Biochemist: The target is a methyltransferase from Bacillota: MSNYVYILKCGDGSLYTGYTTDLKKRLKAHNDGIASKYTASHLPVKMVFSEECIDKSDALKKEYFIKTLTRENKIKLIQNKLSLQNLYDKYLLKNNEKRK

The starting antibody Fv is: VH: QVQLVQSGAEVKKPGASVKVSCKASGYNSTLRYIHWVRQAPGQGLEWMGRILLNFGLIKYAPRLQDRVTMTRDTSTSTVYMELSSLRSEDTAVYYCARTELSPLGYWGQGTTVTVSS VL: DVVMTQSPLSLPVTLGQPASISCKSSQSLLFDDDDTYLNWFQQRPGQSPRRLIYWASTRASGVPDRFSGSGSGTDFTLKISRVEAEDVGVYYCMQELWFPFTFGQGTRLEIK

Computed backbone of the complex, before any changes:
């Protein structure tokens, strides 16, 4: 079972971040207008980034992390220029230290 | 204690392939990447890619992606790097290294690969 | 690819004196105005590389406190406050922010 975090580019140029176990099926659901109210009102959508994750928990945490990034930094991820894993590893360490 | 032990030296002819192993002993984390880095004689270091041992998640350096394949065997805690279509400029010491907080925290002993006709 | 440029490439140093190695990146290694993704490695003759510094200024476990790293953005420095005989080797900086990860060309430290 594969787990993915992904980014869609919407019809208005906005970026949508999500999680799925099946990229093709999820993209079809978005373009059919049945996956999210946001994407249904901003069709068509195109998958511009995806990364396989270890499990569902890892994917959901990375989804949340990507949602905290600026548009500029999301674009760098889409262009395959940033190491999402290295950024996330440091983010996770910093958050664990804050909770102490 | 984490220890990375690599397979022995290899001598290959141009056009052949080589497969180098890296066994992680004392391994106690499912979230640790193992990277491959090479060093040609008298030269600097080149990052080749990484693999997550327990899940097989892989990233290759774009310059090598058409010739490098990384695999793993979880039952022996071993990762493999295979480089195909060897050229003389692939002569190098090949290192595996494991993430510890940041990449390349622990290093294997290196594997010398010599490509000569 | 991000180019990492070290200077000097050869650094003869008198025992007990300080040494300083510069590393410059062609792109900023600072993420979100907070985090820096620059590492330093030491390779003694005949040995595998060893991590000295990560995240620009954090010493790795077991590294003597005479080693320190500083800098942000594109300009970084590794300093050795008092060079010892065991410090002979080649020093590399490496960036881990941008794919592919890239190293500087190395600085050879020698005792004169």
């Amino acid at each position: 079972m594969s787990n993915y975090v992904y980014i869609l580019k919407c019809g208005d140029g906005s970026l949508y971040t999500g999680y799925t176990t099946d990229l093709k099926k999820r993209l079809k659901a978005h373009n059919d207008g049945i996956a999210s109210k946001y994407t249904a009102s901003h069709l068509p959508v195109k998958m511009v980034f995806s990364e396989e994750c270890i499990d569902k928990s890892d994917a959901l945490k990375k989804e949340y992390f990507i949602k905290t990034l600026t548009r500029e930094n999301k674009i760098k991820l889409i262009q395959n220029k940033l190491s999402l894993q290295n950024l996330y590893d440091k983010y996770l360490l910093k958050n664990n230290e804050k909770r102490k | 204690q984490v220890q990375l032990v690599q397979s022995g030296a290899e001598v290959k002819k141009p056009g052949a392939s080589v497969k180098v192993s890296c066994k992680a002993s004392g391994y106690n984390s499912t979230l640790r990447y193992i990277h491959w880095v090479r060093q040609a004689p008298g030269q600097g270091l080149e990052w080749m890619g990484r693999i997550l041992l327990n899940f097989g998640l892989i990233k290759y350096a774009p310059r090598l992606q058409d010739r490098v394949t990384m695999t793993r065997d979880t039952s022996t805690s071993t990762v493999y790097m295979e480089l195909s279509s060897l050229r003389s400029e692939d002569t190098a010491v090949y290192y595996c290294a494991r993430t510890e907080l940041s990449p390349l925290g622990y290093w294997g002993q290196g594997t010398t690969v010599t490509v000569s006709s | 690819d991000v180019v990492m440029t070290q200077s000097p490439l050869s650094l003869p140093v008198t025992l007990g004196q300080p040494a300083s190695i510069s590393c410059k990146s062609s792109q900023s290694l600072l993420f979100d105005d907070d985090d820096t993704y620059l590492n330093w490695f030491q390779q003694r003759p005949g040995q595998s590389p060893r991590r000295l510094i990560y995240w620009a200024s954090t010493r790795a476990s077991g590294v003597p406190d005479r080693f320190s790293g500083s800098g942000s953005g594109t300009d970084f420095t590794l300093k050795i406050s008092r060079v010892e005989a065991e410090d002979v080797g080649v020093y590399y900086c490496m960036q881990e922010l941008w794919f592919p990860f890239t190293f500087g060309q190395g600085t050879r430290l020698e005792i004169k």

Structural biologist: All the structures and binding outcomes here are computed, not measured.

Biochemist: Numbering each chain sequentially, with H: and L: for the antibody's heavy and light chains and no prefix for the target, what does L:F31M/L:L97N do?

Structural biologist: L:F31 rests against L69, N73 and L87, while L:L97 touches L82 and shares a backbone hydrogen bond with S83. The pair scores below the start, which remains our reference, the best design so far. No reliable pose emerges. Both mutations may cost hydrophobic contact, but their effects can't be separated.

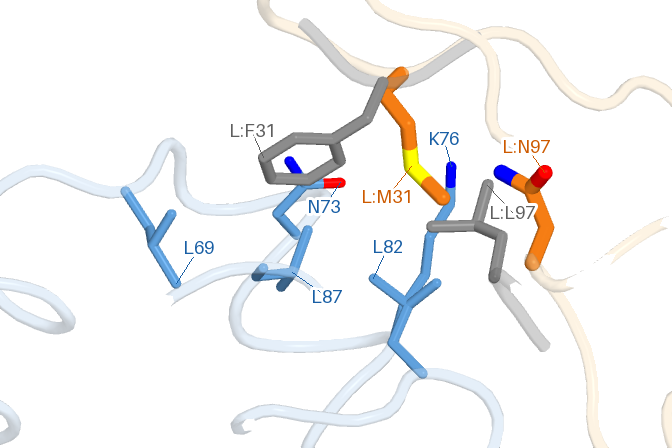
L:F31M/L:L97N, with old side chains in gray, new ones in orange, and target residues L69, N73, K76, L82 and L87 in blue. Throughout, dashed lines are the polar contacts of just the one model drawn; only those that persist from model to model count as bonds in the text.

Biochemist: What about H:F55V/L:Y37F?

Structural biologist: H:F55 lies on I54, and L:Y37 on L87 and K90. The modelled interface improves, so both mutations enter the reference. H:V55 only grazes E52, C53 and I54, while L:F37 keeps the tyrosine's contacts without its hydroxyl. Less bulk near I54 or a less polar ring beside L87 could be responsible.

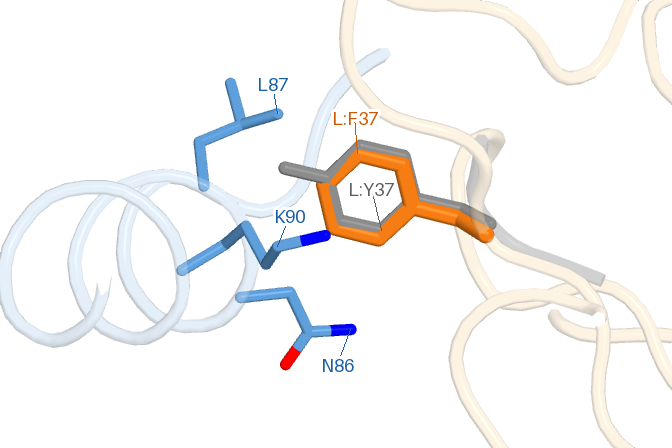
L:Y37F beside N86, L87 and K90.

Biochemist: And L:L97W/L:F99S, in the third light-chain loop?

Structural biologist: Both original residues touch L82; L:F99 also meets S83 and bonds backbone to backbone with K81. This step scores far below the reference and gives no trustworthy pose. Tryptophan may crowd the site, or serine may leave too much of it uncovered.

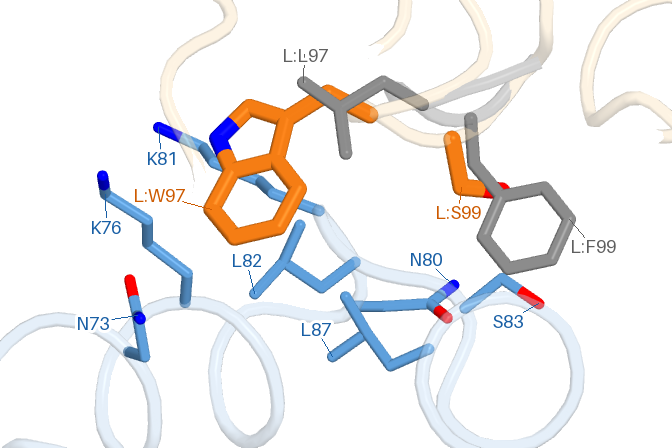
L:L97W/L:F99S with N73, K76, N80 to S83, and L87.

Biochemist: How does H:N54K fare?

Structural biologist: H:N54, in the second heavy-chain loop, hardly reaches the target's I54. With lysine the modelled interface improves greatly, and this becomes the reference. H:K54 settles against I54, although H:L52 loses its packing there and L:F101 leaves S83. Lysine's long hydrocarbon stem probably suits isoleucine better than a short amide does.

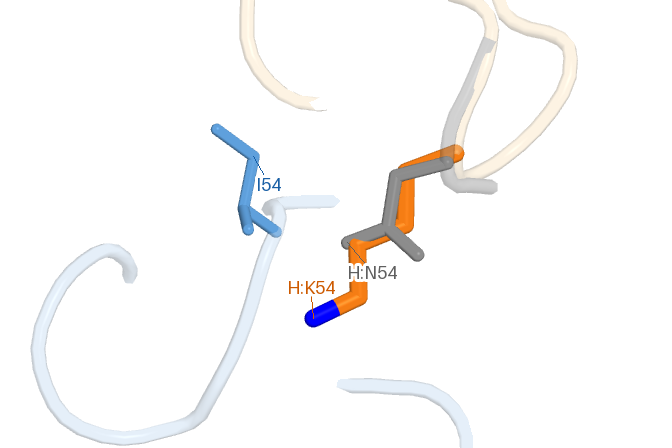
H:N54K next to the target's I54.

Biochemist: What happens with L:F37A?

Structural biologist: In the reference, that ring contacts N86, L87 and K90. Alanine scores far below it, and the complex can't be placed with confidence. Since tyrosine and phenylalanine both reach L87 and K90, I infer that a methyl group is too small to fill this space.

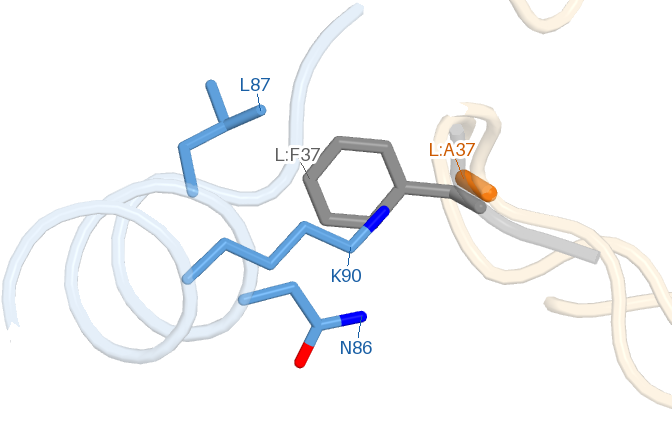
L:F37A with N86, L87 and K90.

Biochemist: And L:F99D?

Structural biologist: L:F99 lies along K81, L82 and S83, with its backbone bonded to K81. The modelled interface deteriorates. Aspartate keeps the backbone bond but none of the packing; H:R50 also loses a hydrogen bond to S83, and L:F31 its contact with L82. A small, charged group seems a poor cover for this stretch.

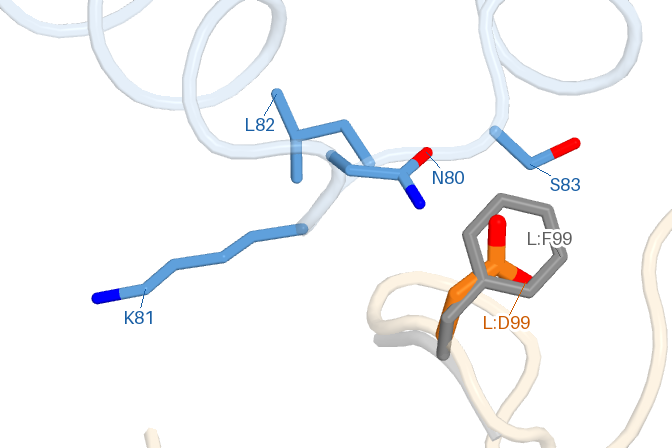
L:F99D alongside N80, K81, L82 and S83.

Biochemist: What does L:D32Y do in the first light-chain loop?

Structural biologist: L:D32 just brushes T70 and N73. The variant scores below the reference, even though tyrosine leans on T70 and hydrogen-bonds to its backbone and to N73. Other contacts shift both ways: L:D34 gains a salt bridge to K90, for instance, while L:F31 leaves L82 and H:L31 leaves I54. The contacts don't clearly explain the result.

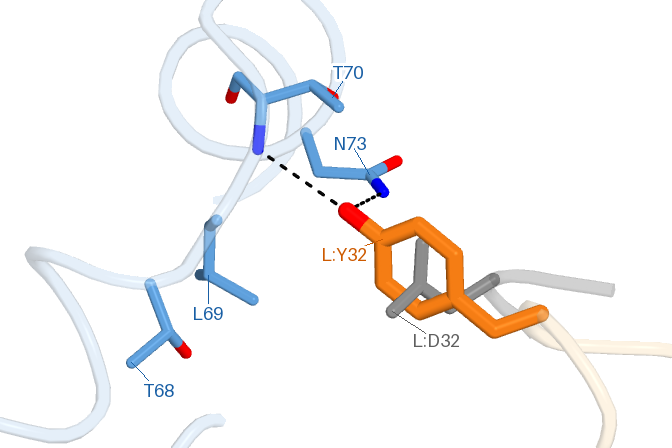
L:D32Y near T68, L69, T70 and N73.

Biochemist: How about L:F99L?

Structural biologist: This again replaces the ring lying over K81, L82 and S83, and it scores below the reference. Leucine retains the backbone bond and touches N80, L82 and S83, but no longer packs against K81. Taken with aspartate, that suggests the ring's shape matters as well as its hydrophobicity.

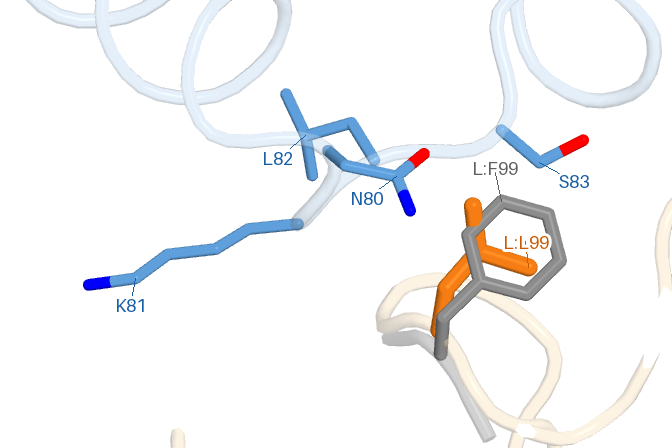
L:F99L with the target's N80 to S83.

Biochemist: What comes of L:F31N/L:E96L?

Structural biologist: L:F31 now sits among L69, N73, L82 and L87, and L:E96 hydrogen-bonds to N86 through its backbone. The modelled interface deteriorates sharply, leaving no dependable pose. Placing a small amide among those leucines is a plausible cause, though L:E96L could contribute too.

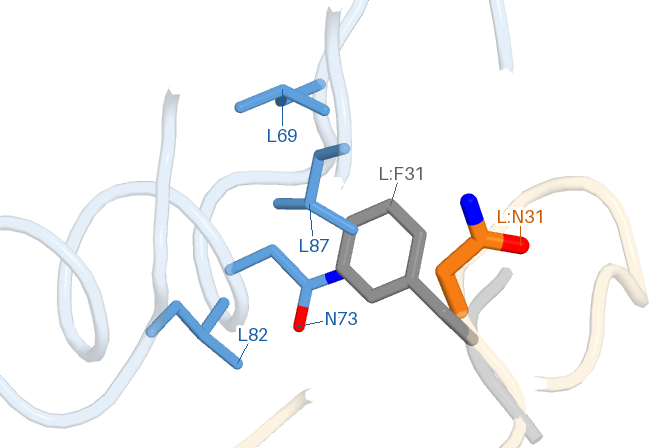
L:F31N amid L69, N73, L82 and L87.

Biochemist: And H:V55F, restoring the starting residue?

Structural biologist: H:V55 rests on E52 in the reference. The reversion scores far below it. Phenylalanine returns to I54, and H:K54 loses its contact there, so the two probably compete for the same surface. This isolates a preference for valine over phenylalanine, at least with lysine next door.

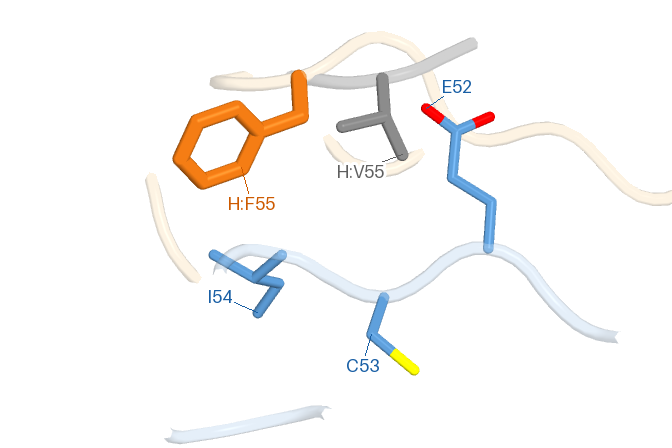
H:V55F beside E52, C53 and I54.

Biochemist: What about L:E96N?

Structural biologist: The glutamate's contact is that backbone bond to N86. This step scores about level with the reference and isn't carried forward. Asparagine makes the same bond, which probably explains the tolerance, although L:D35 loses its salt bridge to K90.

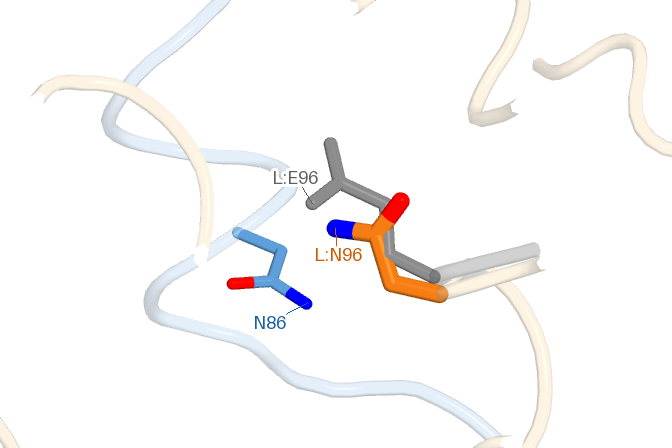
L:E96N next to N86.

Biochemist: How does H:L52F compare?

Structural biologist: H:L52 makes only glancing contact with I54. The modelled interface deteriorates markedly. Phenylalanine presses on I54, but H:L31 and H:K54 both lose their hold on it. The rigid ring seems to displace its neighbours, and gains elsewhere, such as a backbone bond between L:L97 and S83, don't compensate.

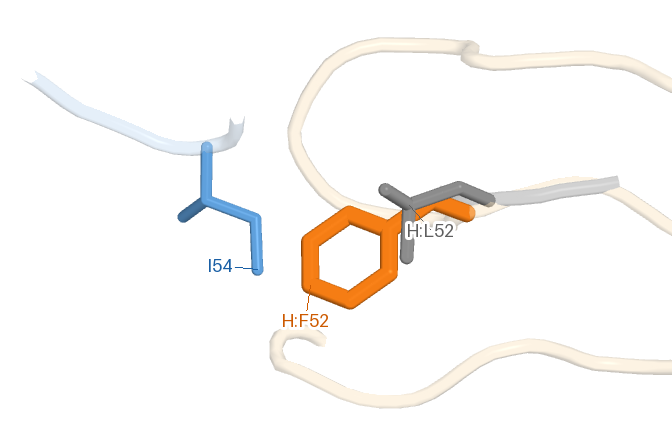
H:L52F with the target's I54.

Biochemist: And H:V55H/L:W55E, one mutation on each chain?

Structural biologist: H:V55 touches E52, while L:W55 covers K90 and L93. Together the mutations score far below the reference. Histidine contacts I54 and hydrogen-bonds to its backbone, while H:K54 loses that residue, as it does with H:V55F. Glutamate forms a salt bridge with K90 but gives up L93, and L:D35 loses its own bridge to K90. Either mutation could account for the drop.

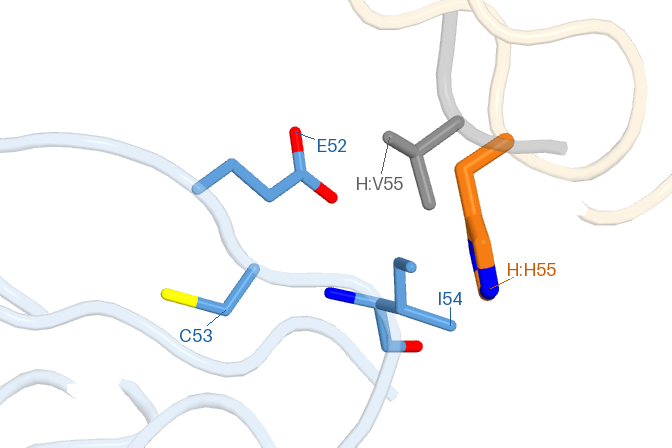
H:V55H near E52, C53 and I54.

Biochemist: What does H:L52M give?

Structural biologist: Here too the leucine being replaced scarcely meets I54. The modelled interface holds roughly steady, and the reference keeps leucine. Methionine reaches I54 without costing its neighbours any contacts, perhaps because a flexible chain fits where a ring doesn't.

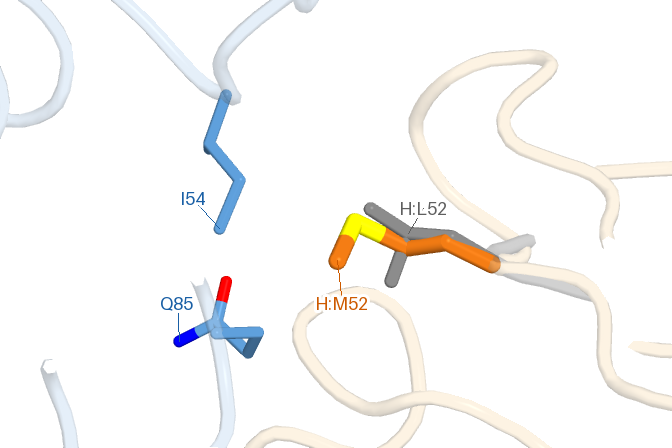
H:L52M with I54 and Q85.

Biochemist: And H:L57N?

Structural biologist: H:L57 only skims E52. Asparagine scores above the reference and is kept. It hydrogen-bonds to the backbone of E52, and H:K54 gains a bond to the backbone of I54. A compact amide probably matches this accessible main chain better than leucine, whose side chain can't form such bonds.

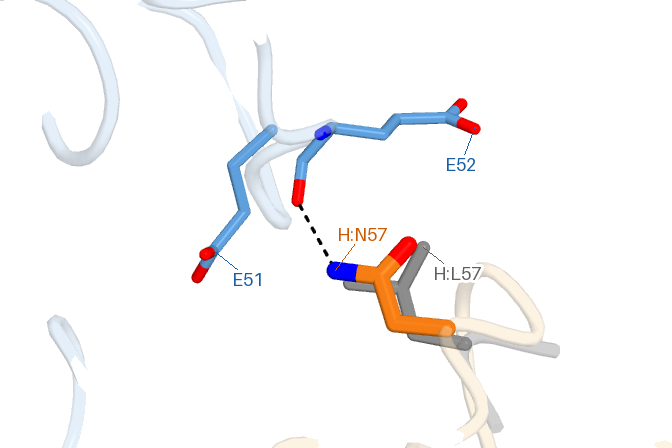
H:L57N beside E51 and E52.

Biochemist: Which design comes out best overall?

Structural biologist: The one carrying H:N54K/H:F55V/H:L57N/L:Y37F. It scores far above the start, with a confidently predicted interface: VH: QVQLVQSGAEVKKPGASVKVSCKASGYNSTLRYIHWVRQAPGQGLEWMGRILLKVGNIKYAPRLQDRVTMTRDTSTSTVYMELSSLRSEDTAVYYCARTELSPLGYWGQGTTVTVSS VL: DVVMTQSPLSLPVTLGQPASISCKSSQSLLFDDDDTFLNWFQQRPGQSPRRLIYWASTRASGVPDRFSGSGSGTDFTLKISRVEAEDVGVYYCMQELWFPFTFGQGTRLEIK

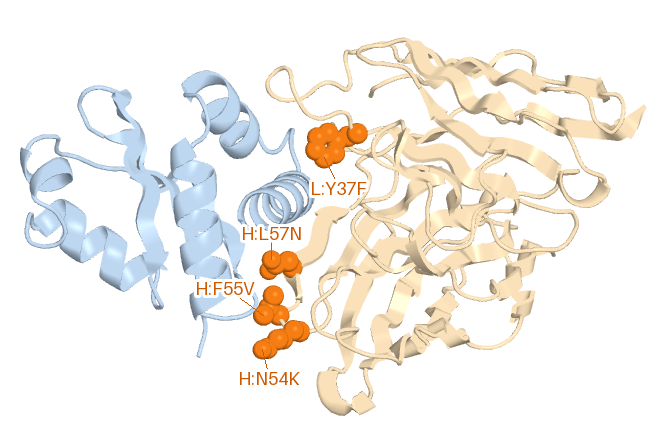
The whole final complex, with the target pale blue, the binder pale orange, and side chains that differ from the start as orange spheres.

Biochemist: So what does this target want from a binder?

Structural biologist: On the light chain, the predictions favor aromatic rings over the target's leucines and lysines. The evidence is clearest for L:F37 against L87 and K90, and L:F99 along K81 to S83. L:F31 among the leucines and L:W55 by L93 fit the pattern, though they change only in paired mutations. L:L97 and L:W98 add packing around L82, and L:D34 and L:D35 supply salt bridges at K90 and K94, but no step tests these alone. At L:96, where the backbone makes the contact, glutamate and asparagine serve similarly.

On the heavy chain, the predictions favor lysine at H:54 against the target's I54, a small valine at H:55, leucine or methionine at H:52, and asparagine at H:57 to meet the backbone of E52. They disfavor rings at H:52 or H:55, which appear to crowd the lysine off I54, and small or polar replacements for the light-chain aromatics. A new contact is worth judging together with whatever it displaces.